Designing an antibody Fv against a bacterial BolA/IbaG protein

How does an antibody hold a surface that mixes charged, polar and nonpolar groups? The target, a bacterial BolA/IbaG family iron-sulfur metabolism protein, spreads such a mixture across helices, strands and loops. A binder has to cover the nonpolar parts while offering partners to polar groups that lose their water. All structures and binding effects described here are computed, and none is measured.

Target sequence: MIEDLQERIESAIPEAVVEVSGEGNRFEIRVVAQAFEGLSRVKRQQAVYAAIGDLISSGAVHAVTIRALTPAEAG

Starting Fv: VH: QVQLVQSGAEVKKPGASVKVSCKASGYTFKFYKIHWVRQAPGQGLEWMGYIYPYNGATKYNEKFKGKATMTSDTSASTAYMELSSLRSDDTAVYYCARSDLETGAFDYWGQGTTVTVSS VL: DIVMTQSPSTLSASVGDRVTITCKASQSISKYLAWYQQKPGKAPKLLISDASNLQSGVPSRFSGSGSGTEFTLTISSLQPDDFATYFCQQTYTRSYTFGQGTKLEIK

Backbone model:
Amino acid sequence: MIEDLQERIESAIPEAVVEVSGEGNRFEIRVVAQAFEGLSRVKRQQAVYAAIGDLISSGAVHAVTIRALTPAEAG
Amino acid sequence: QVQLVQSGAEVKKPGASVKVSCKASGYTFKFYKIHWVRQAPGQGLEWMGYIYPYNGATKYNEKFKGKATMTSDTSASTAYMELSSLRSDDTAVYYCARSDLETGAFDYWGQGTTVTVSS
Amino acid sequence: DIVMTQSPSTLSASVGDRVTITCKASQSISKYLAWYQQKPGKAPKLLISDASNLQSGVPSRFSGSGSGTEFTLTISSLQPDDFATYFCQQTYTRSYTFGQGTKLEIK
């Protein structure tokens, strides 16, 4: 599951650096991508939701915490 | 602003069906689950199920399988719940609510739709 | 399904009192508990998520605590606007079970 989440997000968000942790059906996802520049926190989260939507709908992902940053914000 | 606006009160006879709507605005509809919650007169809150409009997937409380059918229309940003074969004990207020994907909490609620089933 | 049990069922209190409502889960739900306030004829309103995270716009006199199987909602100094029914809800599983409710009445 962790690898699947990472691959889906990397495929959907150009040049993203993705870290996924969690157990069962609850995950924490850290994504660093220049593509987030100028986007609100909510819009950044929705880009991730779009990448993993089928996993949310199946219940494989019940809850997810997303930390979405630009490279500048990540330092 | 996130807002959920439900259809108006319904009075039905036993054996009929009813379809309640929940129109969402102020956010991207398909990315958030819409739950339905029942509250019979003088009673507590009872979770009925949800729909995830992303692809229309549903999960029902077992108690309401065969009674409730949840659908959505993403182009209209609207969720629906149909109750079939109504009985007097289906008289209740029915709420729709959106859940937060981080916590699962229901952060926004519709105003409720009163369904009265009487002979 | 996870059973959520609230106590007390009814609580009588005066303005200015400190009140505590308890919610107990039949199995561990970690921190994944929400609290709602409901006034007669109105939809429930989310007060607290993840056991202790106060929602925006909710007065700071409300607080939540607990993890595992026991959780509390505390109102530090009761105001007239706080007389309502309060519900807990587990958000740990896809069953989203509510407690039975606690009616907070003016003494």

Binder residues carry H: for the heavy chain or L: for the light chain, and target residues have no prefix. Numbering is sequential along each chain.

Problem. What does L:Arg94Asn, in CDR-L3, do to the starting design?

Solution. It is predicted to weaken binding. Arginine lies against Gly59 and His62, whereas the shorter asparagine hydrogen-bonds to His62, and H:Tyr54 loses contact with Asp54. The new bond may not repay the lost packing here. The starting design remains the running best.

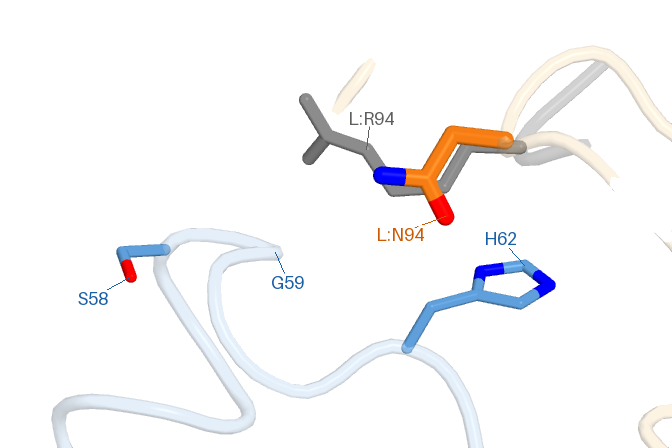
L:Arg94Asn is shown with the old side chain in gray, the new one in orange, and target residues Ser58, Gly59 and His62 in blue. In every panel, a dashed line is a polar contact in that particular model; the text goes by what most predictions agree on, which may be fewer bonds.

Problem. How does the neighboring substitution L:Thr93Ile fare?

Solution. It is predicted to be neutral and is not kept. Threonine only grazes His62, and isoleucine only grazes Asn25. Gains and losses elsewhere may cancel: H:Lys33, for example, engages Ile56 as H:Leu101 leaves it.

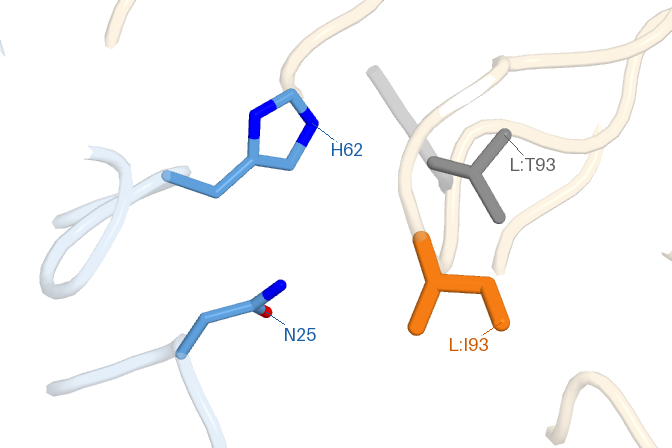
L:Thr93Ile is shown with Asn25 and His62.

Problem. What follows when H:Asn55Asp puts a negative charge in CDR-H2?

Solution. The variant ranks better and becomes the running best. Either residue hydrogen-bonds to Ser57, while H:Tyr54 loses its contact with Asp54. A carboxylate may accept the serine's hydrogen bond more strongly than an amide, though the contacts alone do not establish this.

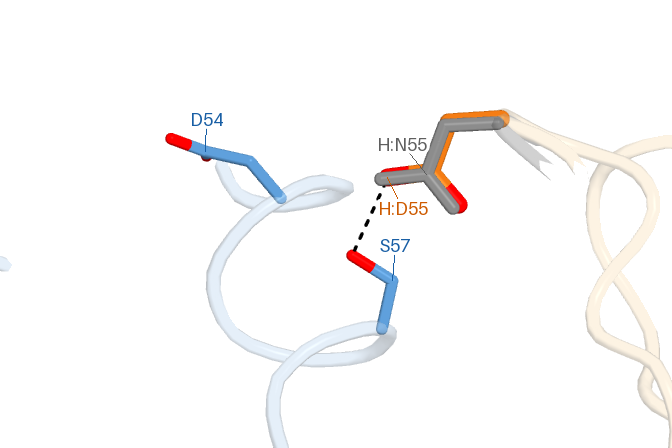
H:Asn55Asp appears beside Asp54 and Ser57.

Problem. How does H:Asp55Thr compare at the same position?

Solution. Predicted binding is weaker, so aspartate stays. Threonine retains the bond to Ser57 and adds packing against Gly53 and Ser57. Among other shifts, however, H:Tyr32 leaves Tyr49 and the L:Tyr92 backbone loses its bond to Arg26. These losses, or the missing charge, may outweigh the gains.

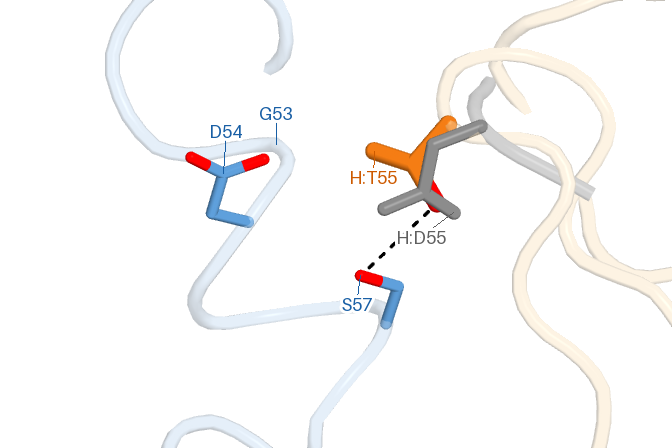
H:Asp55Thr is drawn with Gly53, Asp54 and Ser57.

Problem. What is the effect of H:Tyr54Gln, also in CDR-H2?

Solution. It is predicted to be deleterious and is dropped. Tyrosine rests on Gly53 and hydrogen-bonds to the Ala50 backbone, while glutamine merely brushes these residues and Tyr49. Glycine leaves a flat patch on a helix, which a ring probably covers better than a flexible polar chain.

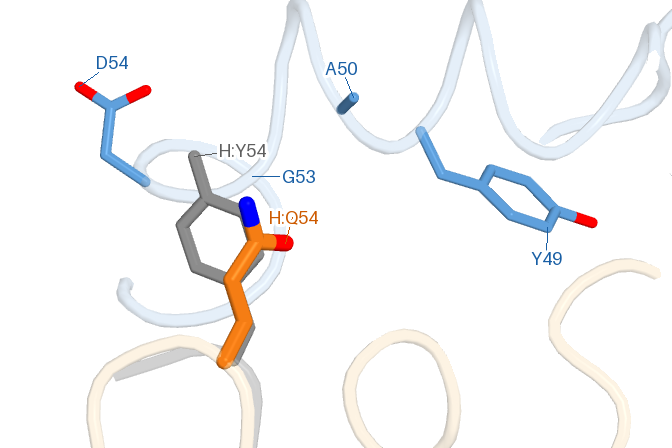
H:Tyr54Gln is shown with Tyr49, Ala50, Gly53 and Asp54.

Problem. What happens when CDR-H2 takes H:Tyr54Phe and H:Ala57Gly together?

Solution. This variant is a better predicted binder, and both substitutions carry forward. Phenylalanine gives up the hydrogen bond to Ala50 but sits against Ala50 and Gly53, a plausible match for a nonpolar ring. Glycine keeps little of alanine's contact with Ser57. Meanwhile, L:Arg94 leaves His62 and bonds to the Ser58 backbone. This comparison cannot assign the gain to either substitution.

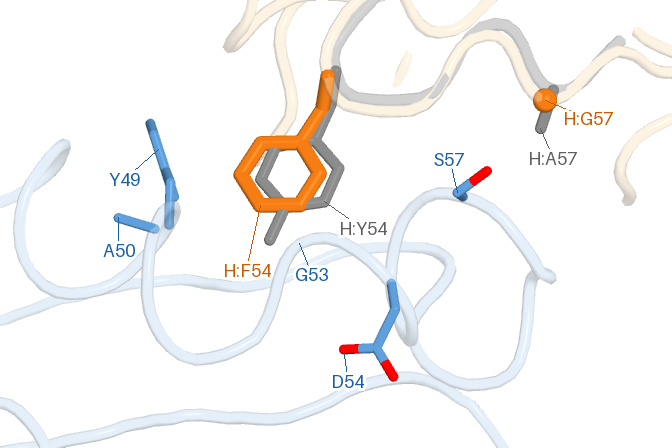
H:Tyr54Phe and H:Ala57Gly appear with Tyr49, Ala50, Gly53, Asp54 and Ser57.

Problem. How does H:Phe31Val in CDR-H1 fare when paired with H:Asp55Arg in CDR-H2?

Solution. The pair ranks far worse and is discarded. Valine meets Gln46, Tyr49 and Ala50 as phenylalanine does, but has less surface to offer. Arginine trades the hydrogen bond to Ser57 for packing against Asp54 and Ser57 and a salt bridge with Asp54. Either substitution could be responsible, and the salt bridge does not rescue the pair.

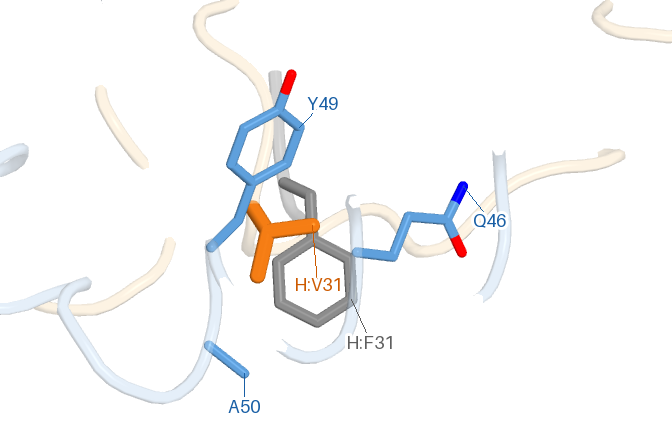
H:Phe31Val is drawn with Gln46, Tyr49 and Ala50.

Problem. What does H:Leu101Gly do in CDR-H3?

Solution. It gives a poorer predicted binder, so leucine stays. The backbone hydrogen bond with Val64 survives, but packing against Tyr49 and Ile56 disappears with the side chain. A new bond from H:Tyr32 to Gln46 apparently cannot replace that hydrophobic contact, and glycine may also loosen the loop.

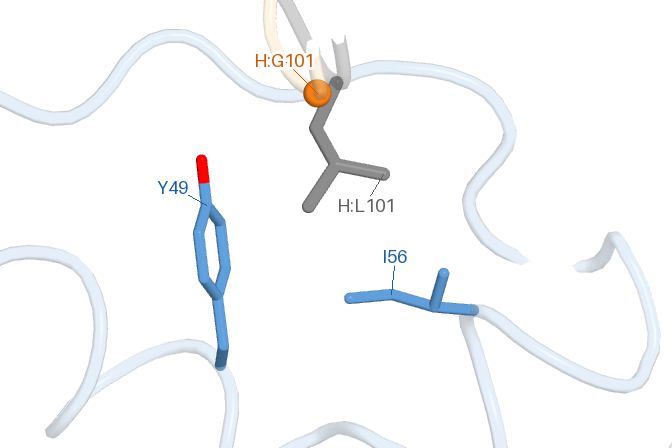
H:Leu101Gly is shown beside Tyr49 and Ile56.

Problem. How does L:Arg94Asn in CDR-L3 fare on the present running best?

Solution. Here it is predicted to strengthen binding, and it is kept. Asparagine again hydrogen-bonds to His62, replacing arginine's contact with Gly59 and its bond to the Ser58 backbone. With CDR-H2 altered, arginine no longer lies against His62, so the substitution now adds a histidine contact where earlier it exchanged one. That difference may explain the reversal.

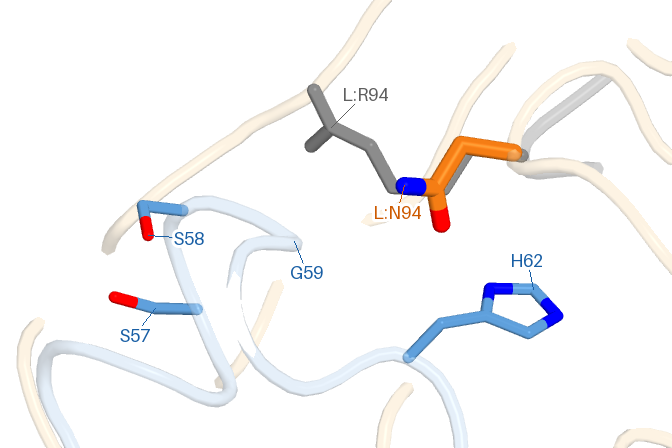
L:Arg94Asn appears with Ser57, Ser58, Gly59 and His62.

Problem. What comes of H:Lys30Ile in CDR-H1?

Solution. The variant ranks about the same, and lysine is retained. Neither side chain makes lasting contact with the target, which probably explains the tolerance. H:Thr28 loses its hydrogen bond to Gln46 at no evident cost.

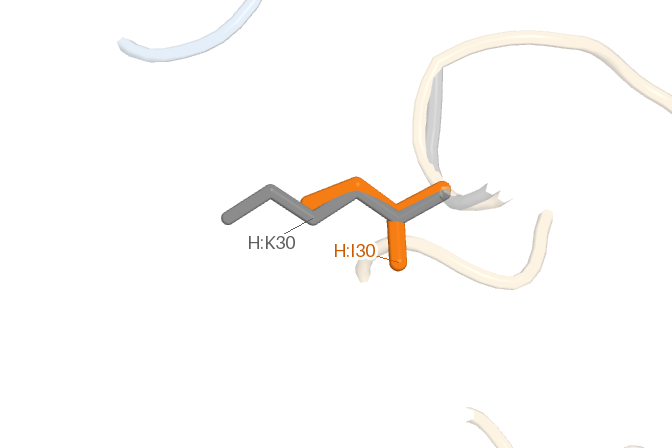
H:Lys30Ile is shown with no target residue near enough to draw.

Problem. How does the adjacent substitution H:Phe31Leu compare?

Solution. Predicted binding is far weaker, and phenylalanine stays. Leucine still reaches Gln46, Tyr49 and Ala50, while H:Tyr32 gains contact with Tyr49 and H:Thr28 stops resting against Gln46. These shifts hardly explain so large an effect. The ring's broad, flat shape may matter beyond its hydrophobicity.

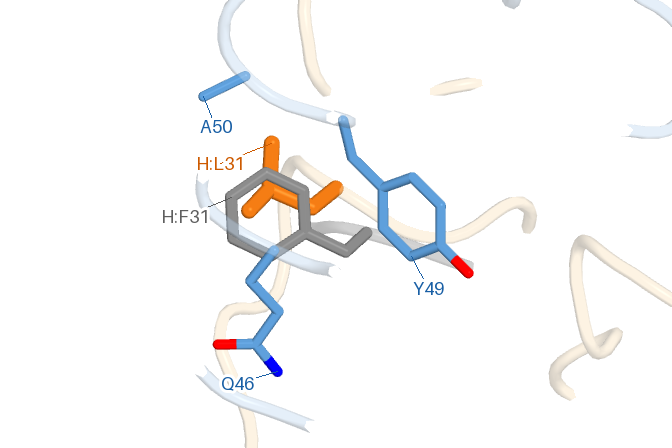
H:Phe31Leu is drawn with Gln46, Tyr49 and Ala50.

Problem. What happens when H:Phe54Tyr returns the hydroxyl to this CDR-H2 ring?

Solution. The variant ranks worse and is set aside. Tyrosine keeps the packing against Ala50 and Gly53 and recovers the bond to the Ala50 backbone. Stripping water from the hydroxyl may cost more than that bond returns. This isolates a preference for phenylalanine in the current design, while the contribution of H:Gly57 remains unknown.

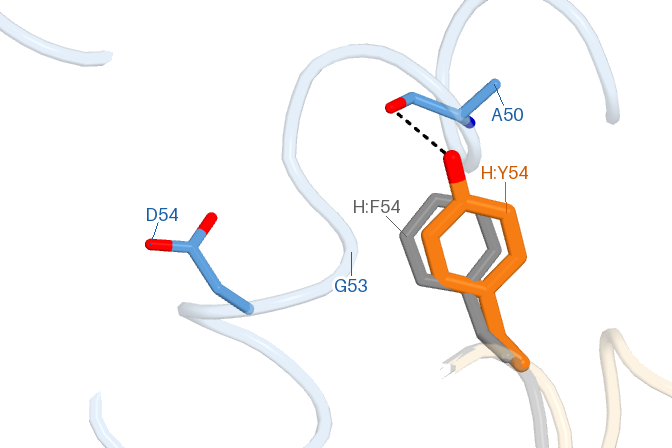
H:Phe54Tyr appears beside Ala50, Gly53 and Asp54.

Problem. What is the effect of H:Phe31Asn in CDR-H1?

Solution. It is predicted to be strongly deleterious, leaving the running best unchanged. Asparagine touches Tyr49 but gives up Gln46 and Ala50. New bonds elsewhere, from H:Lys33 and L:Asn94 to the target backbone, evidently do not compensate. Together with the leucine and valine variants, this suggests that the helix favors a large aromatic partner.

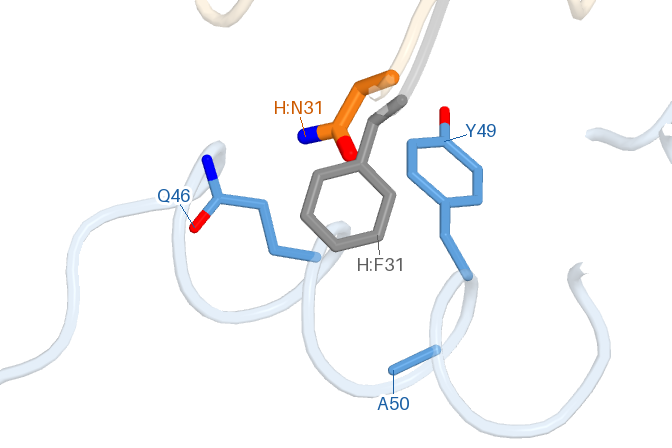
H:Phe31Asn is shown with Gln46, Tyr49 and Ala50.

Problem. What does H:Gly104Val do in CDR-H3?

Solution. It is predicted to be beneficial and joins the running best. Glycine has no persistent target contact, whereas valine settles against His62 and Ala63, plausibly filling unused space. H:Lys33 and H:Tyr50 gain bonds to the backbones of Ile56 and Gly59, respectively, and H:Glu102 forms a salt bridge with Arg41. Some contacts lapse, including that of H:Glu102 with Thr65, so the gain may reflect a wider adjustment.

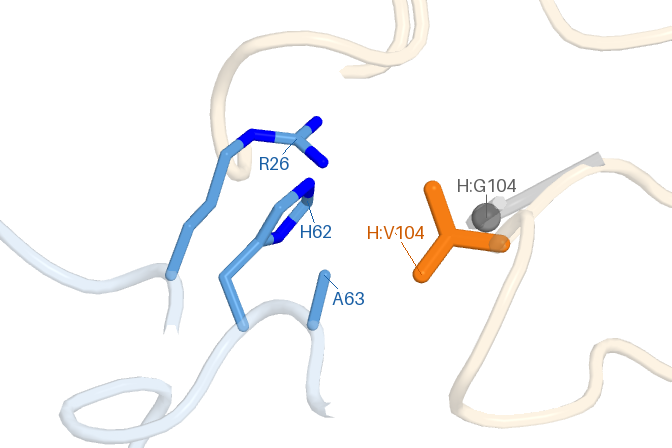
H:Gly104Val is drawn with Arg26, His62 and Ala63.

Problem. How does L:Thr93Gln fare in CDR-L3?

Solution. Predicted binding is essentially unchanged, and threonine stays. Both residues only skim His62. As with isoleucine, the side chain seems too peripheral to matter much.

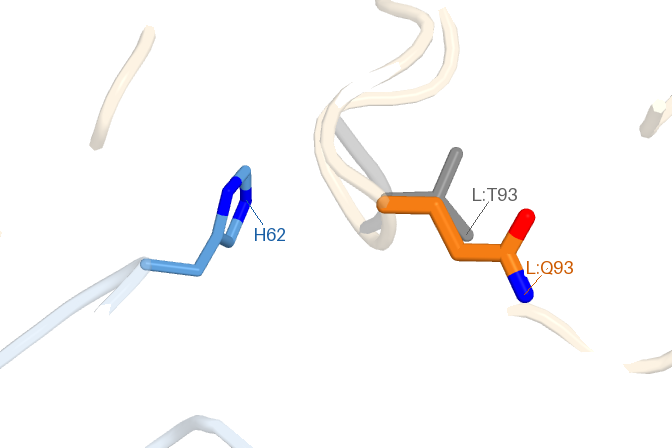
L:Thr93Gln appears beside His62.

Problem. What follows when H:Tyr52Asp puts a negative charge in CDR-H2?

Solution. The variant is a far poorer predicted binder and is not kept. Tyrosine spans Gly53, Ile56 and Ser57. Of these, aspartate retains only Ser57, although it adds a hydrogen bond to Tyr49. H:Tyr50 also loses its bond to the Gly59 backbone. Uncovering Ile56 and placing a charge near nonpolar surface are the likely costs.

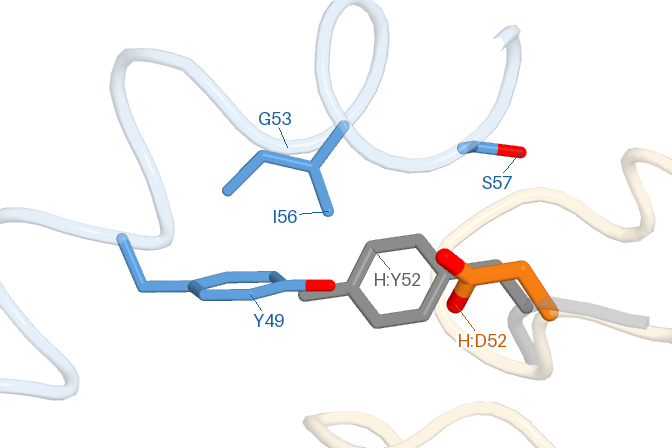
H:Tyr52Asp is shown with Tyr49, Gly53, Ile56 and Ser57.

The best design overall combines H:Tyr54Phe, H:Asn55Asp, H:Ala57Gly, H:Gly104Val and L:Arg94Asn. It ranks far better than the start, and its interface is predicted with confidence.

Final Fv: VH: QVQLVQSGAEVKKPGASVKVSCKASGYTFKFYKIHWVRQAPGQGLEWMGYIYPFDGGTKYNEKFKGKATMTSDTSASTAYMELSSLRSDDTAVYYCARSDLETVAFDYWGQGTTVTVSS VL: DIVMTQSPSTLSASVGDRVTITCKASQSISKYLAWYQQKPGKAPKLLISDASNLQSGVPSRFSGSGSGTEFTLTISSLQPDDFATYFCQQTYTNSYTFGQGTKLEIK

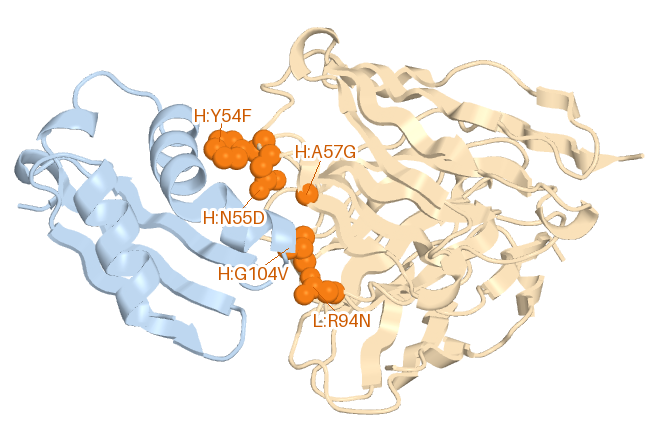
The final complex shows the target in pale blue and the binder in pale orange, with side chains that differ from the start as orange spheres.

The predictions favor aromatic rings along this target's helices: H:Phe31 against Gln46, Tyr49 and Ala50, H:Tyr52 across Gly53, Ile56 and Ser57, and H:Phe54 over Ala50 and Gly53. In CDR-H3 they favor aliphatic side chains, with H:Leu101 covering Tyr49 and Ile56 and H:Val104 meeting His62 and Ala63. The preferred polar partners are short: H:Asp55 for Ser57 and, once CDR-H2 has changed, L:Asn94 for His62. The salt bridge from H:Glu102 to Arg41 and the light-chain backbone bonds to Arg26 and His62 also belong to the modelled interface, though no variant tests them directly.

Replacing H:Lys30 or L:Thr93 offers little in the variants tried. The predictions argue against shrinking the interface rings or H:Leu101, and against making the ring positions more polar, even when doing so adds a hydrogen bond.